# Editing a minibinder against an ArpU family phage transcriptional regulator

The target is an ArpU family phage transcriptional regulator from Thomasclavelia.

Target sequence: MKESKYELKNWKRWKHTVVLLNNTKEQLENKKNDLYIDNNHNQIVKKINNLMEECKQYDQIIFYYQFFIQRLECAINDLLNEEEKICVLIYANDPDNSSKREYSALEKGISRTTYYKILSNACNKLDKVLAPKVNQHSTKEL

Starting binder: NEEIKEVLKKLRELYKELKEFYSILKKLLRDAASSSSSSEDEYEAIRKMWQKIYETKMEIFKALEKLEDALKK

Computed backbone of the complex, before any changes:
Amino acid sequence: MKESKYELKNWKRWKHTVVLLNNTKEQLENKKNDLYIDNNHNQIVKKINNLMEECKQYDQIIFYYQFFIQRLECAINDLLNEEEKICVLIYANDPDNSSKREYSALEKGISRTTYYKILSNACNKLDKVLAPKVNQHSTKEL
Amino acid sequence: NEEIKEVLKKLRELYKELKEFYSILKKLLRDAASSSSSSEDEYEAIRKMWQKIYETKMEIFKALEKLEDALKK
């Protein structure tokens, strides 16, 4: 799969994952604060330290996803023309449903054949600038 | 306290550098978009700028971890 289509296919999921990780991190911070209020012994200190380490791991994952999200958005916004942006956004919204994409393009006044031509040109432009590839950073999906 | 001052100074320098790199990147992207004959050198400059931005953001992340640790002391 070309890098542009891989990133576009995952773009919505990356944003959703960042939201979920931030929510989980907030819940861990609340648990940590509750333990401080409880004013308990050495066992509580060990539990607090474990929660803090888990939060740092989430921070690293969030940072990683945010970089690739920002990279993709900058490339779309500044490299592509308006028709290319429209066609790319249609792909990102329904990457696994061509009938939905074709219908969405038609609603915007773009024929099926023209949609695929514009999308191909946009992806070729994106492929030239989306490096290093996301998979080269060896980050496992959560 | 002096450790915190040093980290804050480094963070200010890193954010200034990051802002400059994003400004250069946007110009490179827009130049490539408006050119009828973009070259491989132009695309390579964009790809190298992504790497500089990534590295600068990693330094910021490490400095923020140091700041958090210093504030807990």
């Amino acid at each position: 799969m070309k890098e542009s289509k891989y990133e576009l296919k995952n773009w919505k999921r990356w944003k959703h994952t960042v939201v979920l990780l931030n929510n989980t991190k907030e819940q861990l911070e609340n648990k940590k604060n509750d333990l401080y209020i409880d004013n308990n012994h050495n066992q509580i200190v060990k539990k607090i330290n474990n929660l803090m380490e888990e939060c740092k791991q989430y921070d690293q994952i969030i940072f990683y996803y945010q970089f690739f999200i920002q990279r993709l958005e900058c490339a779309i916004n500044d490299l592509l023309n308006e028709e290319e942006k429209i066609c790319v956004l249609i792909y990102a919204n329904d990457p696994d449903n061509s009938s939905k994409r074709e219908y969405s393009a038609l609603e915007k006044g773009i024929s099926r054949t023209t949609y695929y031509k514009i999308l191909s040109n946009a992806c070729n432009k994106l492929d030239k600038v989306l490096a290093p590839k996301v998979n080269q950073h060896s980050t496992k999906e959560l | 306290n002096e450790e915190i001052k040093e980290v804050l100074k480094k963070l200010r320098e890193l954010y200034k550098e990051l802002k400059e790199f994003y400004s250069i990147l946007k110009k490179l992207l827009r130049d490539a978009a408006s050119s009828s004959s973009s070259s491989e050198d132009e695309y390579e400059a964009i790809r190298k700028m992504w790497q500089k931005i990534y590295e600068t953001k990693m330094e910021i992340f490490k400095a923020l971890e140091k700041l958090e640790d210093a504030l807990k002391k």

All structures and changes in binding described here are computed, not measured.

## Mutant 1

Problem: How do Y43M and F61E, in the binder's second helix, affect the starting design?

Solution: Predicted binding is much weaker, so the parent sequence, meaning the best design so far, stays. Tyr43 normally rests on target Lys128 and Val129, and Phe61 on target Asp59 and Gln60. The mutant cannot be placed reliably. Both rings are gone, and Glu61 may repel target Asp59.

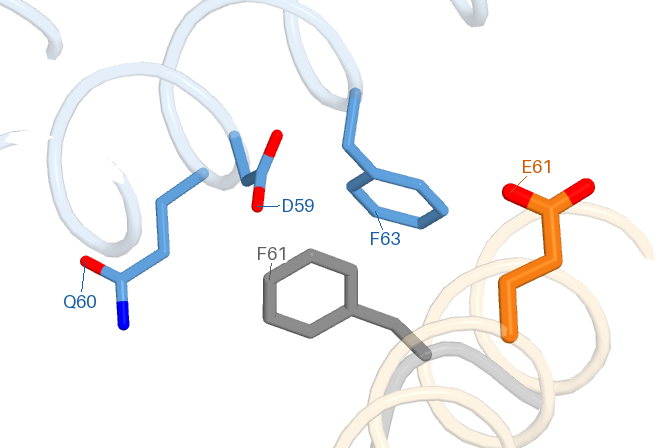
F61E overlaid on the parent pose near target Asp59, Gln60 and Phe63, with the old side chain gray, the new orange and target residues blue. Dashes in these pictures mark polar contacts in a single prediction; the discussion ignores those that don't recur across predictions.

## Mutant 2

Problem: What follows from Y43W and I46V, both in helix 2?

Solution: The calculation strongly disfavors them, and both are dropped. Binder Tyr43 and Ile46 share target Val129. Enlarging one and shortening the other may spoil that fit, though the mutant's position is uncertain.

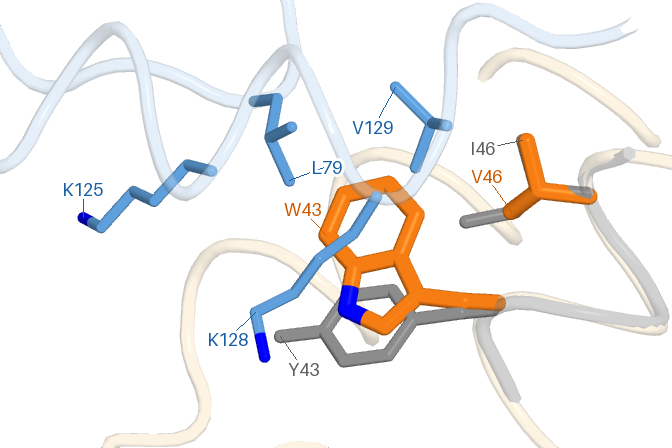
Y43W and I46V overlaid on the parent pose near target Lys128 and Val129.

## Mutant 3

Problem: How does helix 2 respond to F61L and E65D?

Solution: This is a far poorer predicted binder, and it is discarded. No dependable pose emerges. Binder Glu65 only grazes target Gln60, so losing Phe61's flat ring against target Asp59 and Gln60 is the likelier cause.

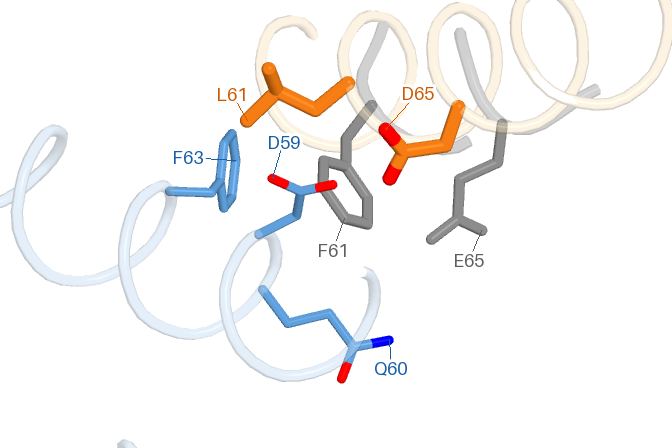
F61L and E65D overlaid on the parent pose near target Asp59, Gln60 and Phe63.

## Mutant 4

Problem: What do I46T and K72A do in helix 2?

Solution: By the model, binding is much less likely, and the parent sequence remains. Binder Ile46 meets target Val129, and Lys72 lies against target Met52. Both replacements offer less nonpolar surface, which may explain why the mutant finds no clear position.

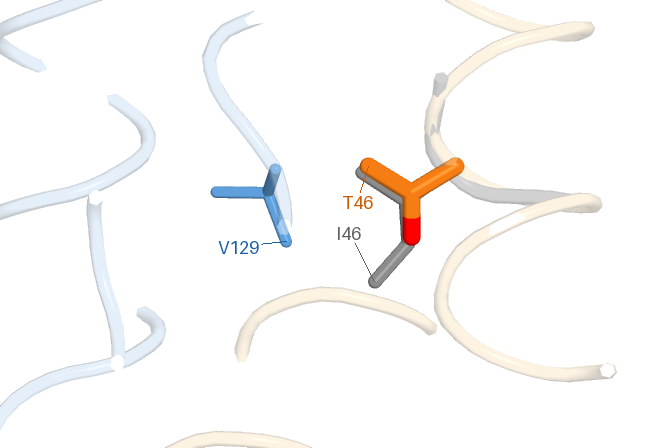
I46T overlaid on the parent pose beside target Val129.

## Mutant 5

Problem: What happens with L29N in helix 1 and Y43F in helix 2?

Solution: A much weaker binder is expected, so neither edit is kept. The pose is unresolved. Polar asparagine probably suits Leu29's place against target Cys74 and Asp78 poorly, though removing Tyr43's hydroxyl could also matter.

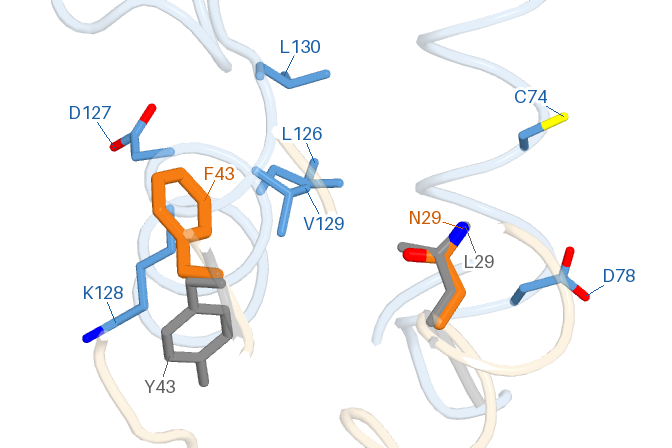
Y43F and L29N overlaid on the parent pose near target Cys74, Asp78, Lys128 and Val129.

## Mutant 6

Problem: How do I46Y, W50I and D69E fare together in helix 2?

Solution: Predicted binding weakens sharply, and the edits are rejected. In the parent sequence, Trp50 covers target Arg71 and Cys74 and hydrogen-bonds to Val129's backbone, which isoleucine's side chain cannot do. Tyr46 may crowd target Val129, and Glu69 may disturb the salt bridge to target Lys56. Lacking a trustworthy pose, these remain guesses.

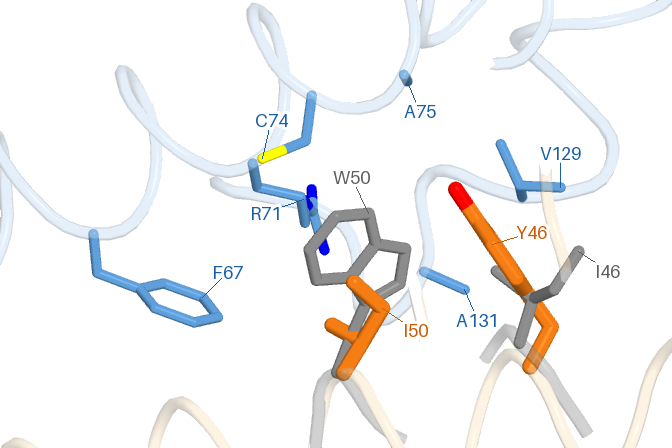
W50I and I46Y overlaid on the parent pose near target Arg71, Cys74 and Val129.

## Mutant 7

Problem: What comes of S36N in the binder's loop and Y54F in helix 2?

Solution: The calculation strongly favors this mutant, which becomes the parent sequence. Tyr54 contacts target Phe63, Phe67 and His137; Phe54 keeps these and adds Tyr64, Val134 and Asn135. Binder Trp50 loses its hydrogen bond but reaches target Phe67, Met58 reaches target Tyr64, and Glu55 hydrogen-bonds to target Asn135.

Shedding the hydroxyl plausibly lets the ring settle into this largely nonpolar patch. Position 36 makes no lasting contact either way, although the edits are not tested separately.

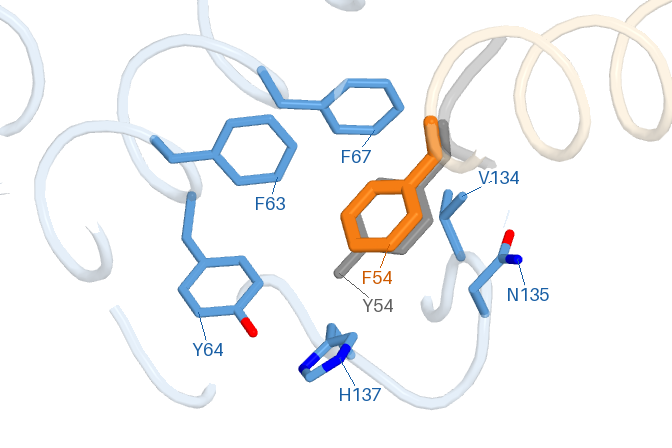
Y54F among target Phe63, Tyr64, Phe67, Val134, Asn135 and His137.

## Mutant 8

Problem: What is the effect of M58V and F61Y in helix 2?

Solution: The mutant is a much poorer predicted binder and is set aside. Both new residues touch target Leu142, but position 58 loses target Tyr64 and position 61 loses target Gln60. Binder Phe54 and Glu55 also let go of target Asn135. Short, branched valine may lack methionine's reach.

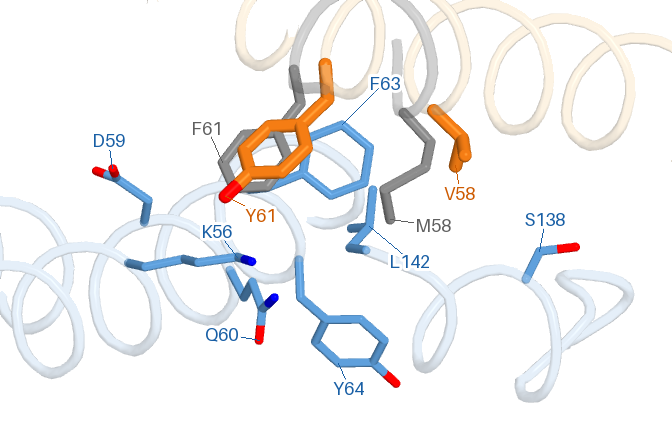
F61Y and M58V near target Asp59, Gln60, Phe63, Tyr64 and Leu142.

## Mutant 9

Problem: How do Y22M in helix 1, S38P in the loop and Q51E in helix 2 perform?

Solution: Predicted binding is stronger, and all three pass into the parent sequence. Gln51 only brushes target Val134 and Asn135, whereas Glu51 lies against Val134 and hydrogen-bonds to Asn135's backbone. Met22 gives up Tyr22's hydrogen bond to target Gln70, and position 38 stays clear of the target. A firmer hold on the target's loop may explain the gain, but no edit is isolated.

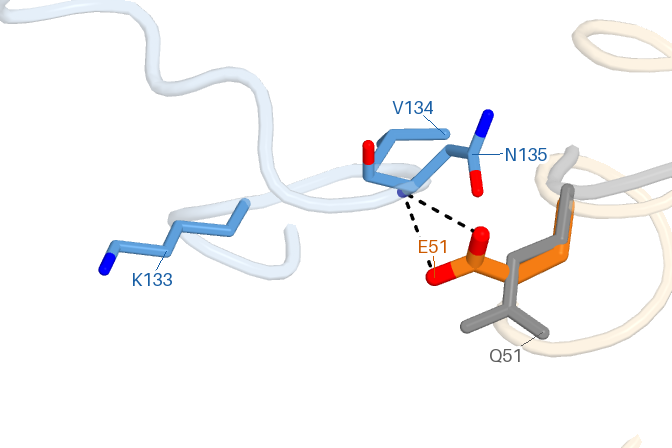
Q51E beside target Lys133, Val134 and Asn135.

## Mutant 10

Problem: What results from Y43E, E51D and F61E in helix 2?

Solution: The model finds binding far less likely, so the parent sequence stands. No convincing pose appears. Charges replace the rings that cover target Val129 and Phe63, and the shorter Asp51 may fall short of target Asn135.

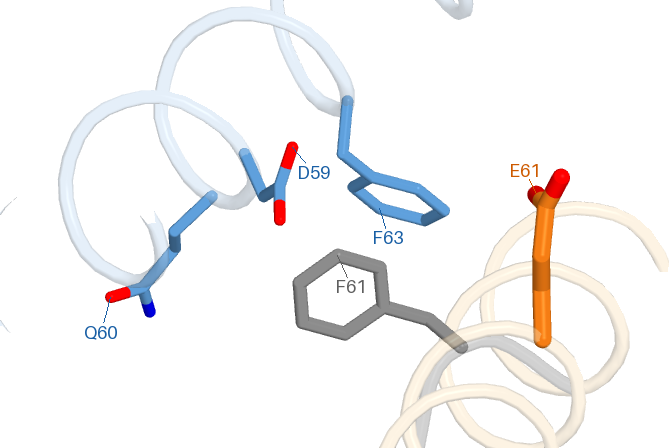
F61E overlaid on the parent pose near target Asp59, Gln60 and Phe63.

## Mutant 11

Problem: Where do R47Y and F54Y, both in helix 2, lead?

Solution: They are heavily disfavored by the calculation and not retained. Binder Arg47 hydrogen-bonds to target Lys128's backbone and lies along Val129 and Ala131, a role tyrosine may not fill. Tyr54 returns a hydroxyl to the aromatic patch. The starting design docks with Tyr54, so that edit alone may not explain the uncertain pose.

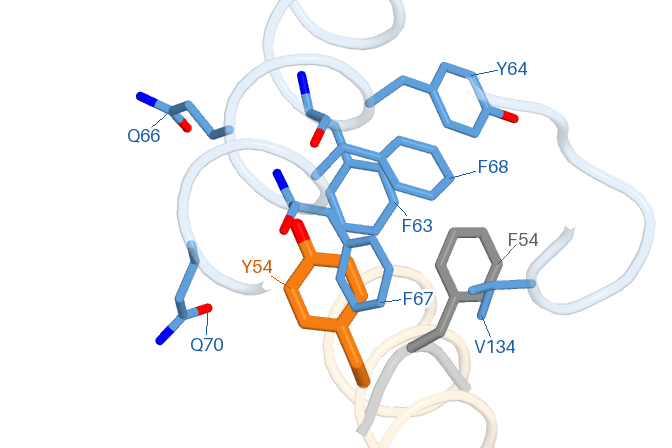
F54Y overlaid on the parent pose near target Phe63, Tyr64, Phe67 and Val134.

## Mutant 12

Problem: How does helix 2 take Y43E and E55L?

Solution: The mutant is expected to be a far weaker binder and is dropped. Glu43 keeps target Lys128 but loses Val129, perhaps for want of a broad ring. Leu55 loses Glu55's now faint contact with target Asn135. The binder shifts, separating Phe54 from target Val134 and Met58 from target Tyr64.

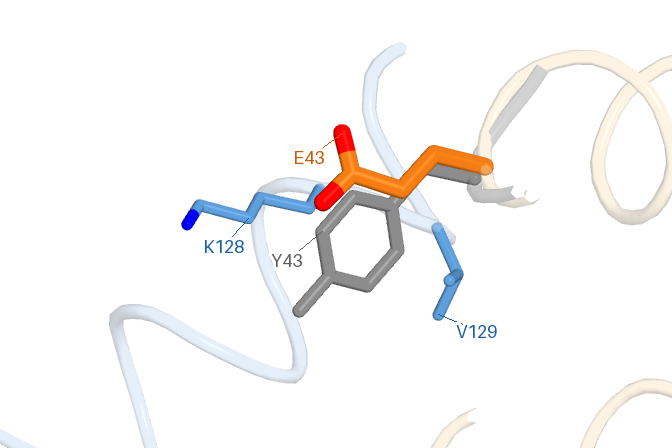
Y43E beside target Lys128 and Val129.

## Mutant 13

Problem: What do F54D and D69Q bring to helix 2?

Solution: Predicted binding is much weaker, leaving the parent sequence in place. The pose is indeterminate. Asp54 would bury a charge among the target's aromatic rings, which is usually costly, and neutral Gln69 cannot form a salt bridge with target Lys56.

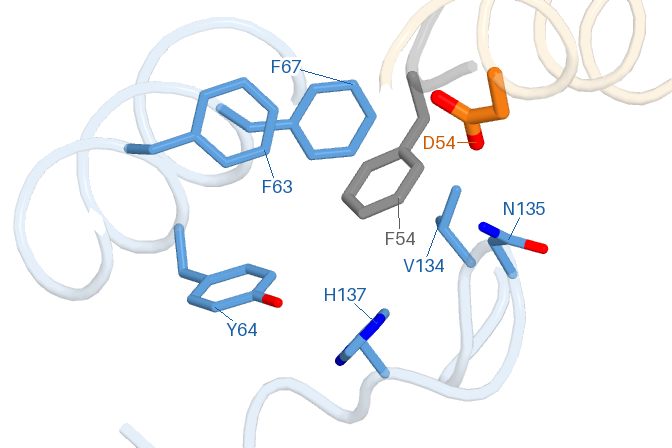
F54D overlaid on the parent pose near target Phe63, Tyr64 and Phe67.

## Mutant 14

Problem: What about L29A in helix 1 with Y43Q and I46V in helix 2?

Solution: These make a far poorer predicted binder and go no further. All three side chains shrink, probably thinning the cover over target Cys74, Asp78 and Val129, though the model cannot settle on a pose.

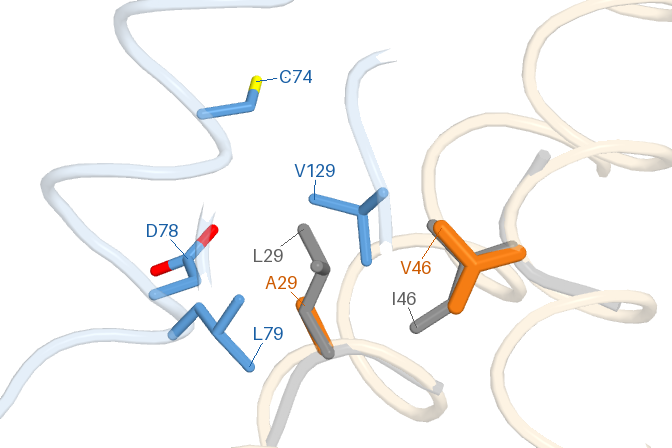
L29A and I46V overlaid on the parent pose near target Cys74, Asp78 and Val129.

## Mutant 15

Problem: What changes with E51L and E55A in helix 2?

Solution: Binding is much less likely by the model, so both edits are discarded. Neither new residue holds the target, and binder Phe54 loses target Val134, Asn135 and His137. A new salt bridge from binder Arg30 to target Asp78 does not compensate. The glutamates may help hold the target's loop around Phe54.

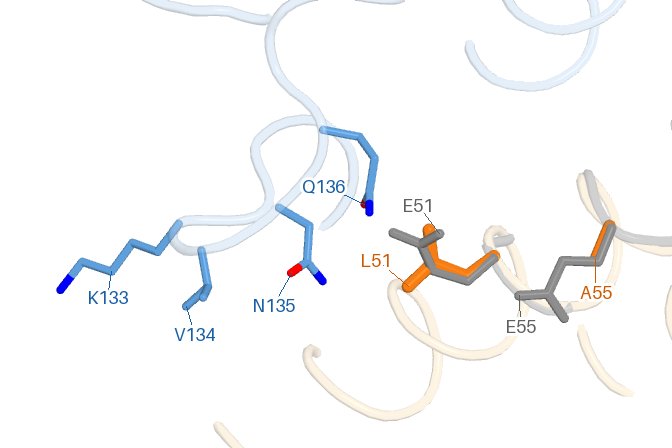
E51L and E55A near target Val134 and Asn135.

## Mutant 16

Problem: How do M22L in helix 1 and E51L and F54M in helix 2 combine?

Solution: The calculation strongly disfavors the combination, and the parent sequence persists. No reliable pose is found. Binder Met22 hardly meets the target, so the likelier losses are Glu51's hydrogen bond to target Asn135 and Phe54's ring.

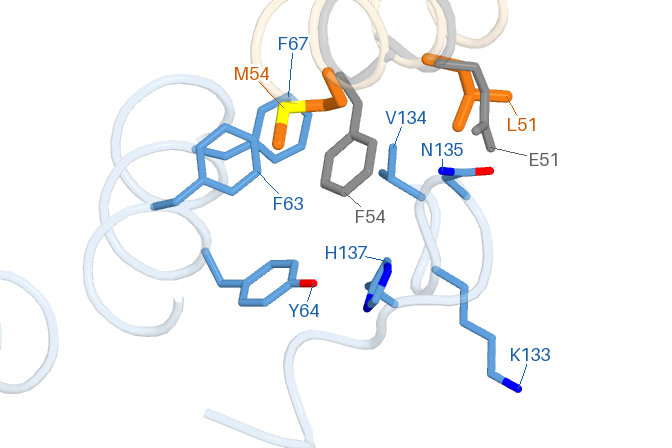
F54M and E51L overlaid on the parent pose near target Phe63, Phe67, Val134 and Asn135.

## Mutant 17

Problem: What happens to helix 2 with F54I and M58Y?

Solution: A much weaker binder is expected, and neither edit stays. The mutant's placement is doubtful. Isoleucine is nonpolar but may not fill Phe54's flat slot, while Tyr58 may crowd target Phe63 and Tyr64.

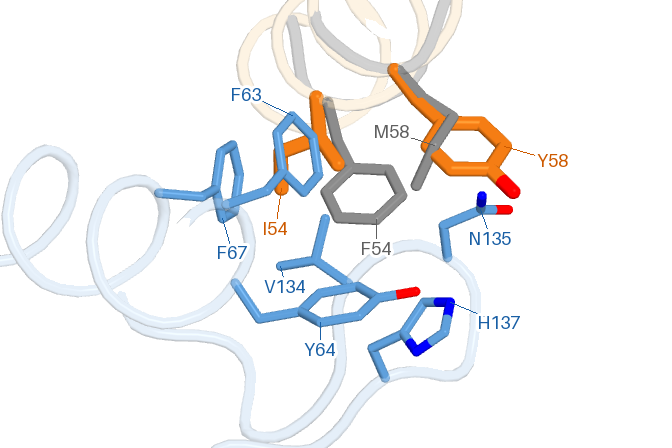
F54I and M58Y overlaid on the parent pose near target Phe63, Tyr64 and Phe67.

## Mutant 18

Problem: What follows from W50E, M58E and D69S in helix 2?

Solution: Predicted binding is far weaker, and the edits are rejected. The binder docks differently. Trp50 spans target Phe67, Gln70, Arg71 and Cys74, but Glu50 instead forms a salt bridge with target Arg13, touches Thr17 and hydrogen-bonds to Tyr65. Binder positions 58 and 69 lose their contacts. Charged replacements probably suit the original aromatic surface poorly.

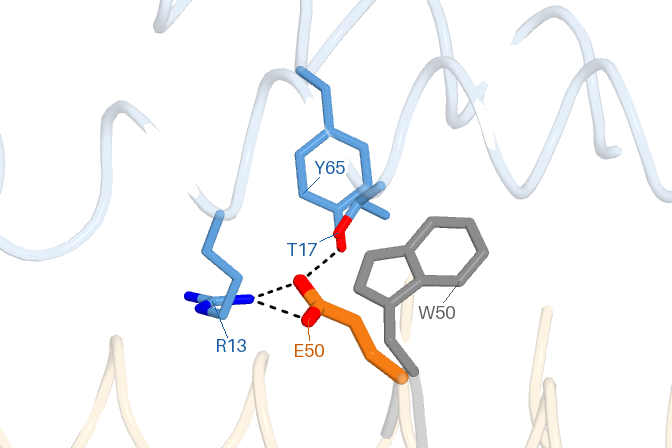
W50E near target Arg13, Thr17 and Tyr65, with the parent binder overlaid on the new pose.

## What the target asks of a binder

Mutant 9 is the best design, carrying Y22M, S36N, S38P, Q51E and Y54F. It is a far better predicted binder than the start, with a confidently modelled interface.

Final binder: NEEIKEVLKKLRELYKELKEFMSILKKLLRDAASSNSPSEDEYEAIRKMWEKIFETKMEIFKALEKLEDALKK

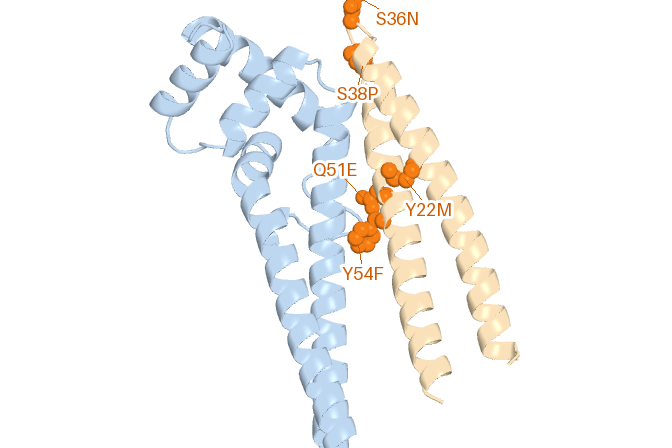
The final complex, with the target pale blue, the binder pale orange and side chains that differ from the start as orange spheres.

The predictions favor a nonpolar center on helix 2: Phe54 among target Phe63, Tyr64 and Phe67, flanked by broad Trp50, flexible Met58 and aromatic Phe61. Beside it, they favor Glu51, long enough to hydrogen-bond to the target's loop at Asn135.

Binder Tyr43, Ile46 and Arg47 supply a ring, a branched nonpolar group and a long hydrogen-bond donor around target Lys128 and Val129, while Leu29 covers target Cys74 and Asp78. At the edges, binder Lys26 and Asp69 pair with target Asp78 and Lys56, and Lys57 hydrogen-bonds to target Gln70.

The predictions disfavor mutants that put acids in place of the aromatic side chains, shrink the packing residues or replace Glu51 with leucine or aspartate. Every mutant combines edits, so these preferences for individual positions remain inferences.